# Exploring an antibody's interface with an ArsR-type domain

The target is an HTH arsR-type domain-containing protein from Candidatus Heimdallarchaeota archaeon LC_3, possibly just one domain of it: MDGIILTQDRVDPKKTIVLILEDFTEATTAEIIDEAANISNECKDRVPRTLIALEKEGIVQKFISKERKAIVWKLHGSVAL

The starting binder is an antibody Fv: VH: EVKLLESGPGLVQPSQTLSLTCTVSGFSLTSYDVSWVRQPPGKGLEWIAAISSGGATIYNSALKSRLSINRDTSKSQVFLKMNSLQTEDTAIYFCTRFDGEDGLDYWGPGTMVTVSS VL: DIQMTQSPPSLSASLGDKVTITCQASQDISGYLAWYQQKPGKAPRQLIRYASTLELGTPSRFSGSGSGRDFSFSISNVASEDIASYYCLQNRRKPTFGAGTKLEIK

Modelled complex:
Amino acid sequence: MDGIILTQDRVDPKKTIVLILEDFTEATTAEIIDEAANISNECKDRVPRTLIALEKEGIVQKFISKERKAIVWKLHGSVAL
Amino acid sequence: EVKLLESGPGLVQPSQTLSLTCTVSGFSLTSYDVSWVRQPPGKGLEWIAAISSGGATIYNSALKSRLSINRDTSKSQVFLKMNSLQTEDTAIYFCTRFDGEDGLDYWGPGTMVTVSS
Amino acid sequence: DIQMTQSPPSLSASLGDKVTITCQASQDISGYLAWYQQKPGKAPRQLIRYASTLELGTPSRFSGSGSGRDFSFSISNVASEDIASYYCLQNRRKPTFGAGTKLEIK
Repeated sequence: MDGIILTQDRVDPKKTIVLILEDFTEATTAEIIDEAANISNECKDRVPRTLIALEKEGIVQKFISKERKAIVWKLHGSVAL
Repeated sequence: EVKLLESGPGLVQPSQTLSLTCTVSGFSLTSYDVSWVRQPPGKGLEWIAAISSGGATIYNSALKSRLSINRDTSKSQVFLKMNSLQTEDTAIYFCTRFDGEDGLDYWGPGTMVTVSS
Repeated sequence: DIQMTQSPPSLSASLGDKVTITCQASQDISGYLAWYQQKPGKAPRQLIRYASTLELGTPSRFSGSGSGRDFSFSISNVASEDIASYYCLQNRRKPTFGAGTKLEIK
């Protein structure tokens, strides 16, 4: 299990979400928040807006899970952070 | 009709690099993920790597330092490289289509790779 | 990584029996579990997705159940064509397979 390497004084929320979705096949926003909180409480409140930014960059993609009847996120494109 | 077909070298020597190709048809690599799974003779299945529909790469944590997965979407091909081969890397290597909650729904027939001096 | 403990490693059944195979996940995987059949010398075939949803073409005598960490797979009315190895796969996180169950007909 690889830890998050902090740059400067703060955990990077984009890198945190990418690490989570490299492990999770797919996850809801709430599940990503819960996992981010296990890594750093600083990131959990920033998850929703950071997901939107990553989506605009093509790094993550959301879709509807038929079995869960929920919106889930997955890793989509290559990361250049 | 969805099909996947693996091709590879068959016999390789220890310390060499394995190069495998998966050629797909009946679906677009830009719409589905593709995974590699291996199975040593007489043993179970081990997932080793995936490439997402958008090109993101994901690796089995124990093998990550030796693996590289790439694709050419215009040729419908996915490539797997594995460095520093050892005899325990002897296995049948399968490529398979991956779709989130649906799992590994389509499989190729596999290609045997033997790592031997 | 999530470990999948599959039991039993082998089974011997008579034609017409009901058999049950279990998989236990080391952590909660919700319903992200699939079941595969592999006949000797062949690629695996997915029989069940998302714990309990049968794939098109899977005979109705196959079933899956469970969620969270504990999952079961059953074959009712076992037939000779069911001679195979069976694997569970969790796909909640990076995929991992159970060790497999070899089914033989006595």

The site spans an acidic stretch of the target from Glu22 to Glu26, nearby helical Glu31 and Glu35, a turn from Ser65 to Arg68, and a strand and loop from Lys74 to Ser78. HC and LC mark the binder's heavy and light chains, each numbered sequentially. All structures and binding outcomes here are computed predictions, not assay measurements. Each round makes replacements in the incumbent, the best design so far.

## Charged contacts across the site

Round 1 combines HC D33H + LC Y32D. HC Asp33 forms a salt bridge with target Lys74, while LC Tyr32 packs against and hydrogen-bonds to target Glu26 and Arg68. Predicted binding drops sharply, and no reliable bound arrangement emerges. Histidine removes the charge opposite Lys74, and aspartate puts an acid near Glu26, so either could be responsible.

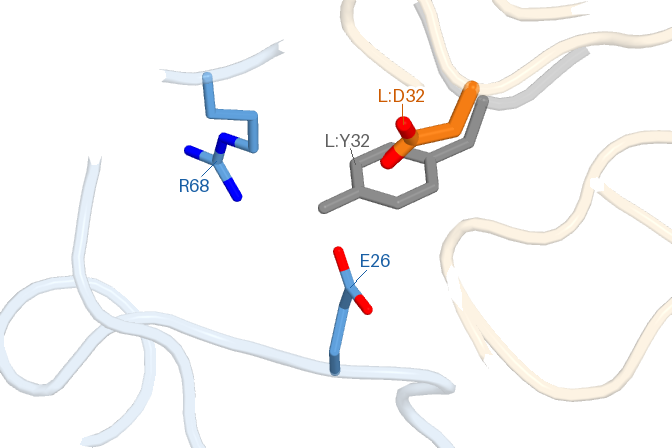
LC Y32D overlaid on the earlier pose beside target Glu26 and Arg68, with the old side chain gray, the new one orange and target residues blue. In every panel, a dashed line is a polar contact in that particular model; some don't hold up in repeat predictions, and the text doesn't count them.

Round 2 tries HC G54S + LC R93V. HC Gly54 only grazes target residues 76–78. LC Arg93 packs on target Asp23 and Phe24, forms salt bridges with Asp23 and Glu35, and hydrogen-bonds to Thr25 through its backbone. The pair greatly reduces predicted binding, leaving the placement uncertain. Valine lacks arginine's reach and charge, a plausible cause, though the serine may contribute.

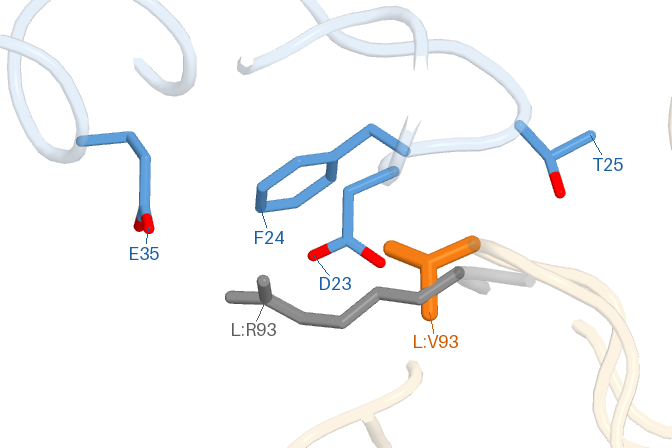
LC R93V overlaid on the earlier pose near target Asp23, Phe24, Thr25 and Glu35.

## CDR-H3 and its neighbors

Round 3 makes HC E101L. This CDR-H3 glutamate lies near the like charge of target Glu26, but also packs on Ser65 and Glu67 and hydrogen-bonds to Ser65 and the backbone of Lys66 and Glu67. The binder is predicted to hold on more loosely than the incumbent. Leucine keeps only the packing on Glu67, suggesting that the hydrogen bonds outweigh any repulsion.

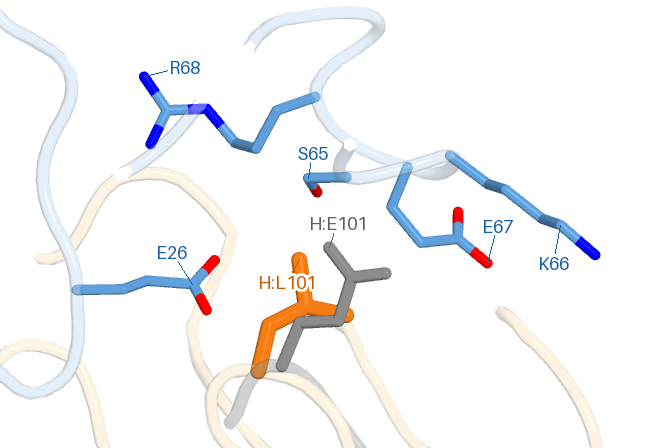
HC E101L beside target Glu26 and the Ser65–Arg68 turn.

Round 4 tests LC Y32V, replacing the CDR-L1 tyrosine that contacts target Glu26 and Arg68. The modelled binder binds far more weakly. Valine makes no lasting contact. HC Glu101 leaves target Ser65 for Thr25, Glu26 and a salt bridge with Arg68, and HC Ala56 loses its backbone bond to target His76. Tyrosine's long, hydroxyl-tipped ring probably helps seat the whole interface.

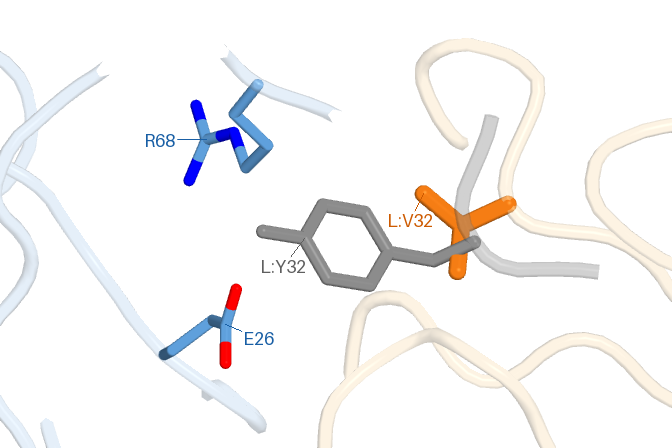
LC Y32V with target Glu26 and Arg68.

Round 5 pairs HC Y32D + HC D99G. Neither HC Tyr32 in CDR-H1 nor HC Asp99 in CDR-H3 touches the target consistently. The pair improves predicted binding and becomes the incumbent. HC Asp32 stays clear of the target and HC Gly99 merely brushes target Thr25, so contacts do not explain the gain. Glycine may let the loop settle better, but neither replacement can be credited alone.

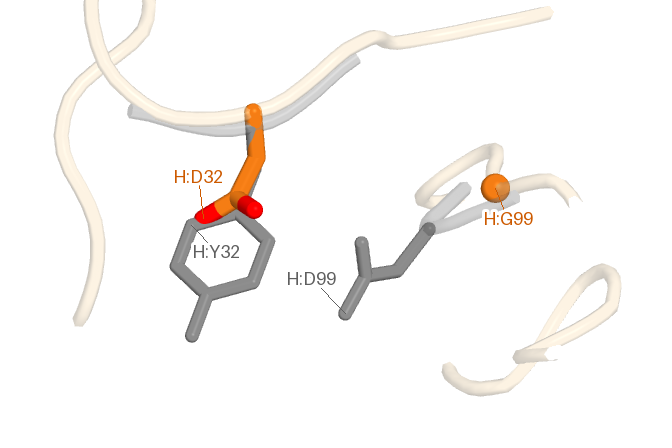
HC Y32D + HC D99G, with no target residue near enough to be drawn.

Round 6 makes HC G99L + HC E101L, replacing the glycine beside target Thr25 and the glutamate bonded to the target's Ser65–Glu67 segment. Predicted binding weakens. HC Leu99 finds no stable contact, and HC Leu101 packs on target Thr25 and Glu26 instead of the turn. HC Phe98 loses Thr25, LC Tyr32 loses Glu26, and LC Asp1 approaches the like charge of target Asp23. Since E101L alone is also unfavorable, its lost hydrogen bonds probably account for at least part of this.

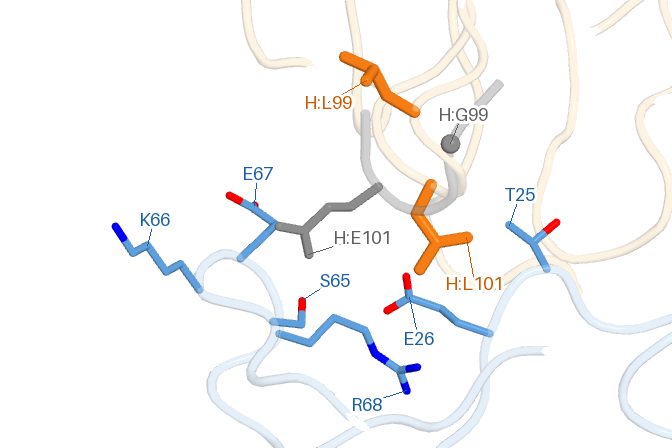
HC G99L + HC E101L near target Thr25, Glu26 and Ser65–Arg68.

## CDR-H2 and the light-chain loops

Round 7 combines HC D33L + HC A56S. HC Asp33 pairs with target Lys74. HC Ala56, in CDR-H2, packs on target Leu75, His76 and Gly77 and shares a backbone hydrogen bond with His76. Computed binding falls steeply. The leucine makes no sustained contact, and the serine only skims the target. HC Gly55 loses its bond to target Ser78 and LC Lys94 its packing on target Asp23, although LC Arg49 gains a salt bridge with target Glu67. Either the missing Lys74 bridge or the loosened CDR-H2 could explain the fall.

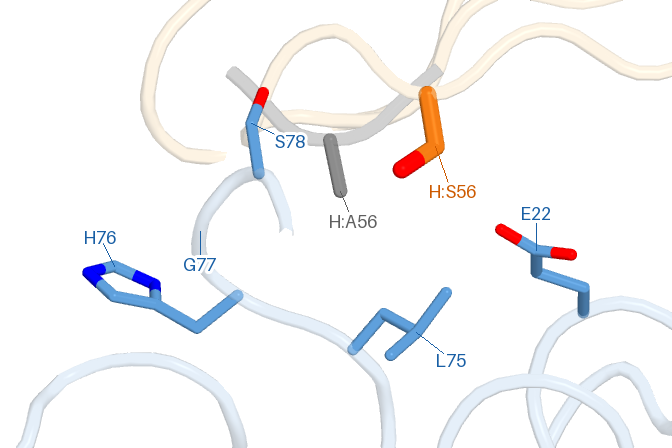
HC A56S near target Glu22 and Leu75–Ser78.

Round 8 tries HC A56Q + LC K94R. HC Ala56 sits against target Leu75–Gly77, while LC Lys94, in CDR-L3, packs on target Asp23 and bonds to it backbone to backbone. These replacements strongly reduce predicted binding, and the complex has no dependable geometry. Both side chains grow, so crowding at either position is possible.

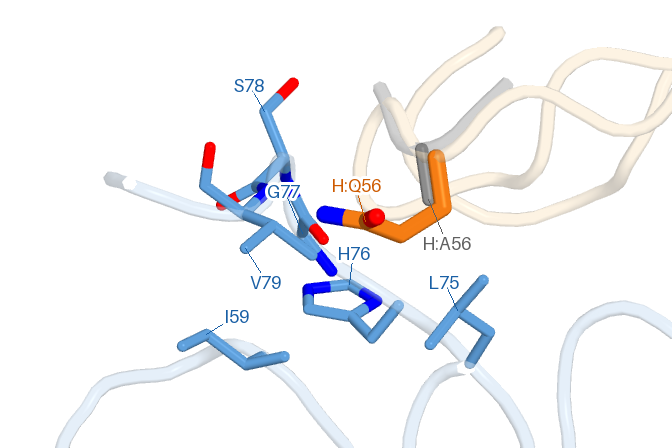
HC A56Q overlaid on the earlier pose near target Ile59 and Leu75–Val79.

Round 9 makes LC Y50N in CDR-L2, where the tyrosine packs on target Glu67. The binder is expected to grip much more loosely than the incumbent, and cannot be placed with confidence. Asparagine probably offers too little surface to replace a ring lying against the glutamate.

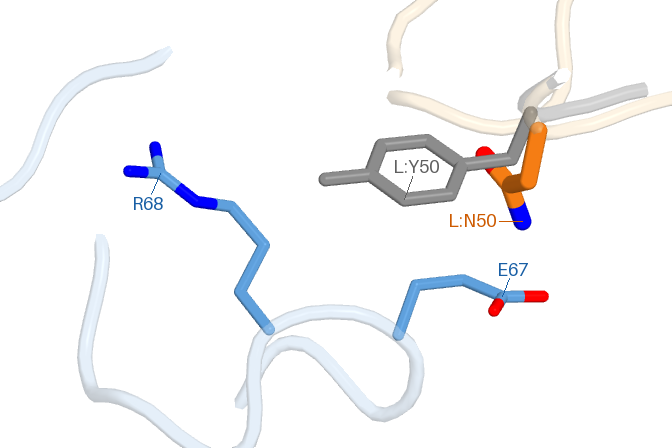
LC Y50N overlaid on the earlier pose beside target Glu67 and Arg68.

Round 10 pairs HC G55S + LC Y32D. The backbone of HC Gly55 hydrogen-bonds to target His76 and Ser78, and LC Tyr32 contacts target Glu26 and Arg68. The variant is predicted to bind far more weakly, with no trustworthy pose. Round 4 suggests that losing the tyrosine could suffice, so the serine's own effect remains unknown.

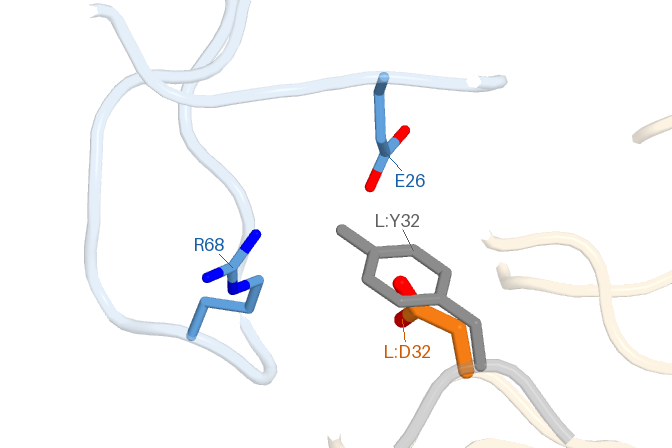
LC Y32D overlaid on the earlier pose next to target Glu26 and Arg68.

Round 11 tests LC K94H alone, at the lysine that packs on and shares a backbone bond with target Asp23. It severely weakens modelled binding, and no clear binding mode remains. A slender, flexible cation may suit this acidic stretch better than a mostly neutral ring. Round 8's arginine keeps the charge but is bulkier and comes with another replacement, so it cannot settle the question.

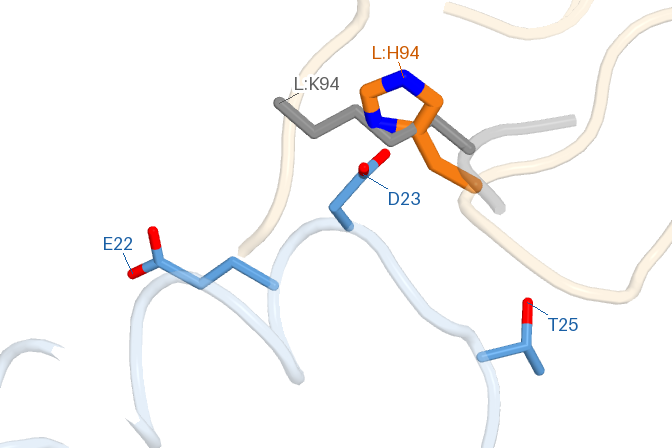
LC K94H overlaid on the earlier pose near target Glu22, Asp23 and Thr25.

Round 12 makes HC I58N, replacing a CDR-H2 isoleucine that lightly touches target Glu22 and Leu75. Predicted binding weakens. Asparagine gains a hydrogen bond to the Glu22 backbone, but HC Ala56 stops packing on target Gly77 and LC Lys94 on target Asp23. Isoleucine's nonpolar bulk may support the local fit better than the added bond does.

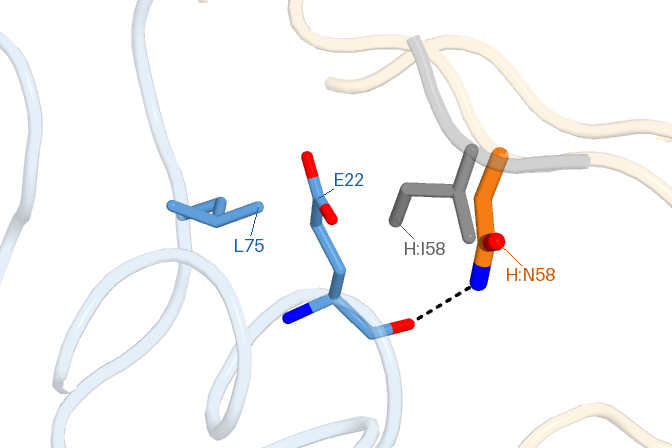
HC I58N with target Glu22 and Leu75.

Round 13 combines HC S53Y + HC G55D. HC Ser53 hydrogen-bonds to target His76, and HC Gly55 uses its backbone to bond to His76 and Ser78. Predicted binding drops a long way, leaving the antibody's position unresolved. Larger side chains may distort this closely fitted turn, though their separate effects are unknown.

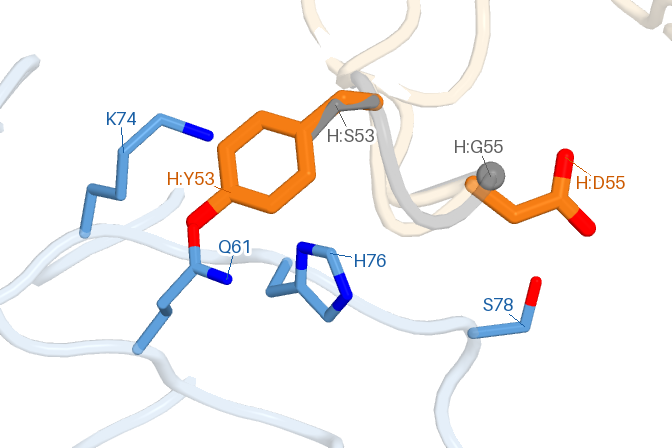
HC S53Y + HC G55D overlaid on the earlier pose near target Gln61, Lys74, His76 and Ser78.

## Around target Thr25, Lys74 and Glu67

Round 14 makes HC F98P in CDR-H3, where phenylalanine packs on target Thr25. The replacement greatly reduces computed binding and yields no convincing complex. Proline removes the aromatic surface and restricts the backbone, and either effect could unseat the loop.

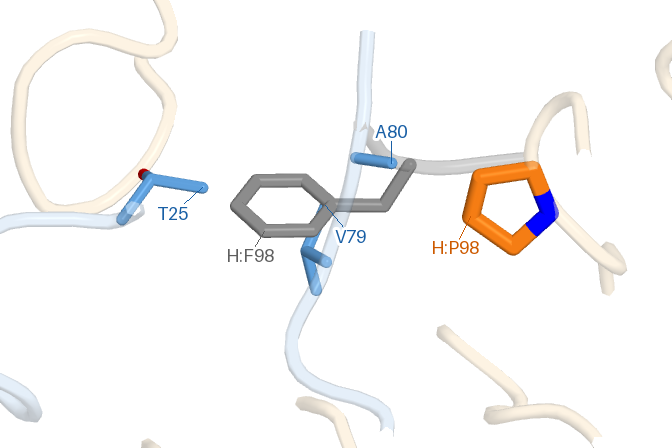
HC F98P with target Thr25, Val79 and Ala80.

Round 15 tries HC S52Y in CDR-H2, where serine hydrogen-bonds to the backbone of target His76. The binder is predicted to hold on more tightly than the incumbent and takes its place. Tyrosine packs on target Lys74, Leu75 and His76, and HC Gly54 gains a backbone hydrogen bond to His76. This broader contact probably outweighs losing both the serine's bond and the packing of LC Lys94 on target Asp23.

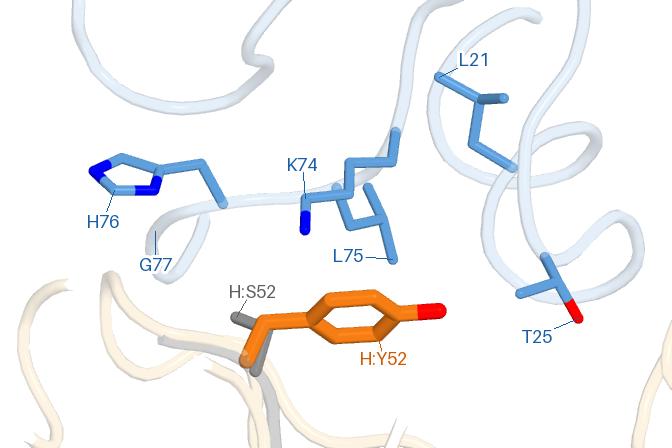
HC S52Y near target Leu21, Thr25 and Lys74–Gly77.

Round 16 makes LC R49Y, at a framework arginine that only just reaches target Glu67. Modelled binding is about as strong as before, and the incumbent stays. Tyrosine makes equally slight contact, suggesting that this peripheral position contributes little with either residue.

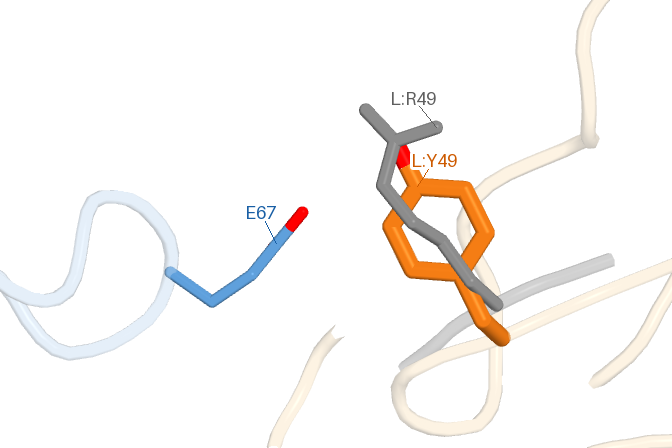
LC R49Y beside target Glu67.

Round 17 pairs HC Y52T + LC R92F. HC Tyr52 covers target Lys74–His76. LC Arg92 packs on target Phe24, hydrogen-bonds to the Thr25 and Glu26 backbone, and forms a salt bridge with Glu31, despite lying near Arg68. The pair drastically weakens predicted binding, with no well-defined docking. Threonine gives up the ring and phenylalanine the charge, and both losses may matter.

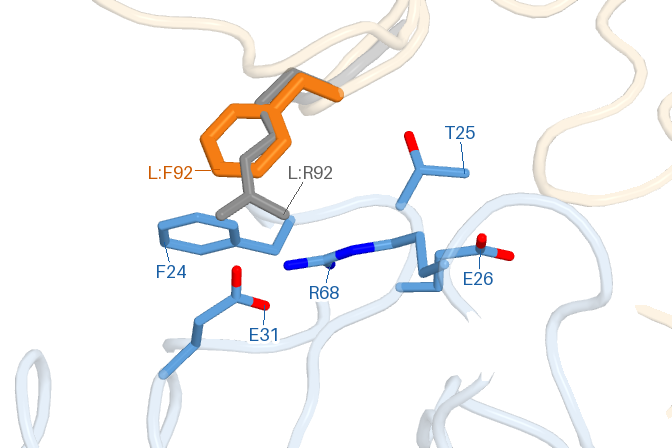
LC R92F overlaid on the earlier pose near target Phe24, Thr25, Glu26, Glu31 and Arg68.

## What the target wants

The best design carries HC Y32D + HC D99G + HC S52Y, with a confidently modelled interface and better predicted binding than the start: VH: EVKLLESGPGLVQPSQTLSLTCTVSGFSLTSDDVSWVRQPPGKGLEWIAAIYSGGATIYNSALKSRLSINRDTSKSQVFLKMNSLQTEDTAIYFCTRFGGEDGLDYWGPGTMVTVSS VL: DIQMTQSPPSLSASLGDKVTITCQASQDISGYLAWYQQKPGKAPRQLIRYASTLELGTPSRFSGSGSGRDFSFSISNVASEDIASYYCLQNRRKPTFGAGTKLEIK

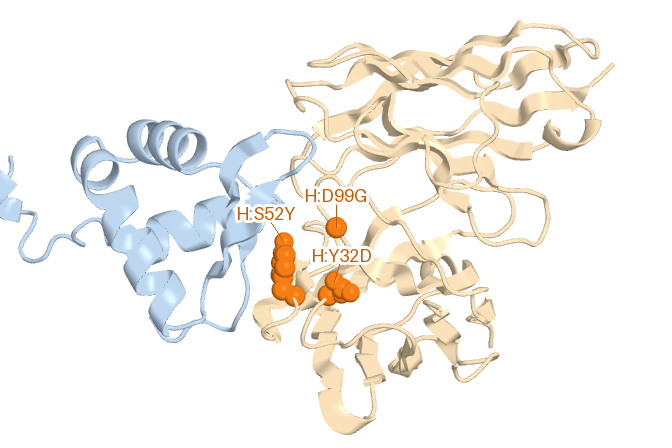
The final complex, with the target pale blue, the binder pale orange and side chains that differ from the start as orange spheres.

The predictions favor aromatic side chains at HC Tyr52 against target Lys74–His76, HC Phe98 against Thr25, LC Tyr32 against Glu26 and Arg68, and LC Tyr50 against Glu67. They also favor HC Glu101 hydrogen-bonding to the target's Ser65–Glu67 segment, nonpolar HC Ile58 beside target Glu22, and LC Lys94 beside target Asp23. HC Asp32 and HC Gly99 are supported only as a pair.

Other preferences rest on contacts and combined replacements, so they are less certain. These are an acid at HC 33 for target Lys74, arginines at LC 92 and 93 for target Glu31 and Asp23, and small residues at HC 53–56 that let the backbone bond to target His76.

The predictions argue against shrinking the contacting rings, crowding the CDR-H2 tip, or giving up an established hydrogen-bond network just to remove a nearby like charge.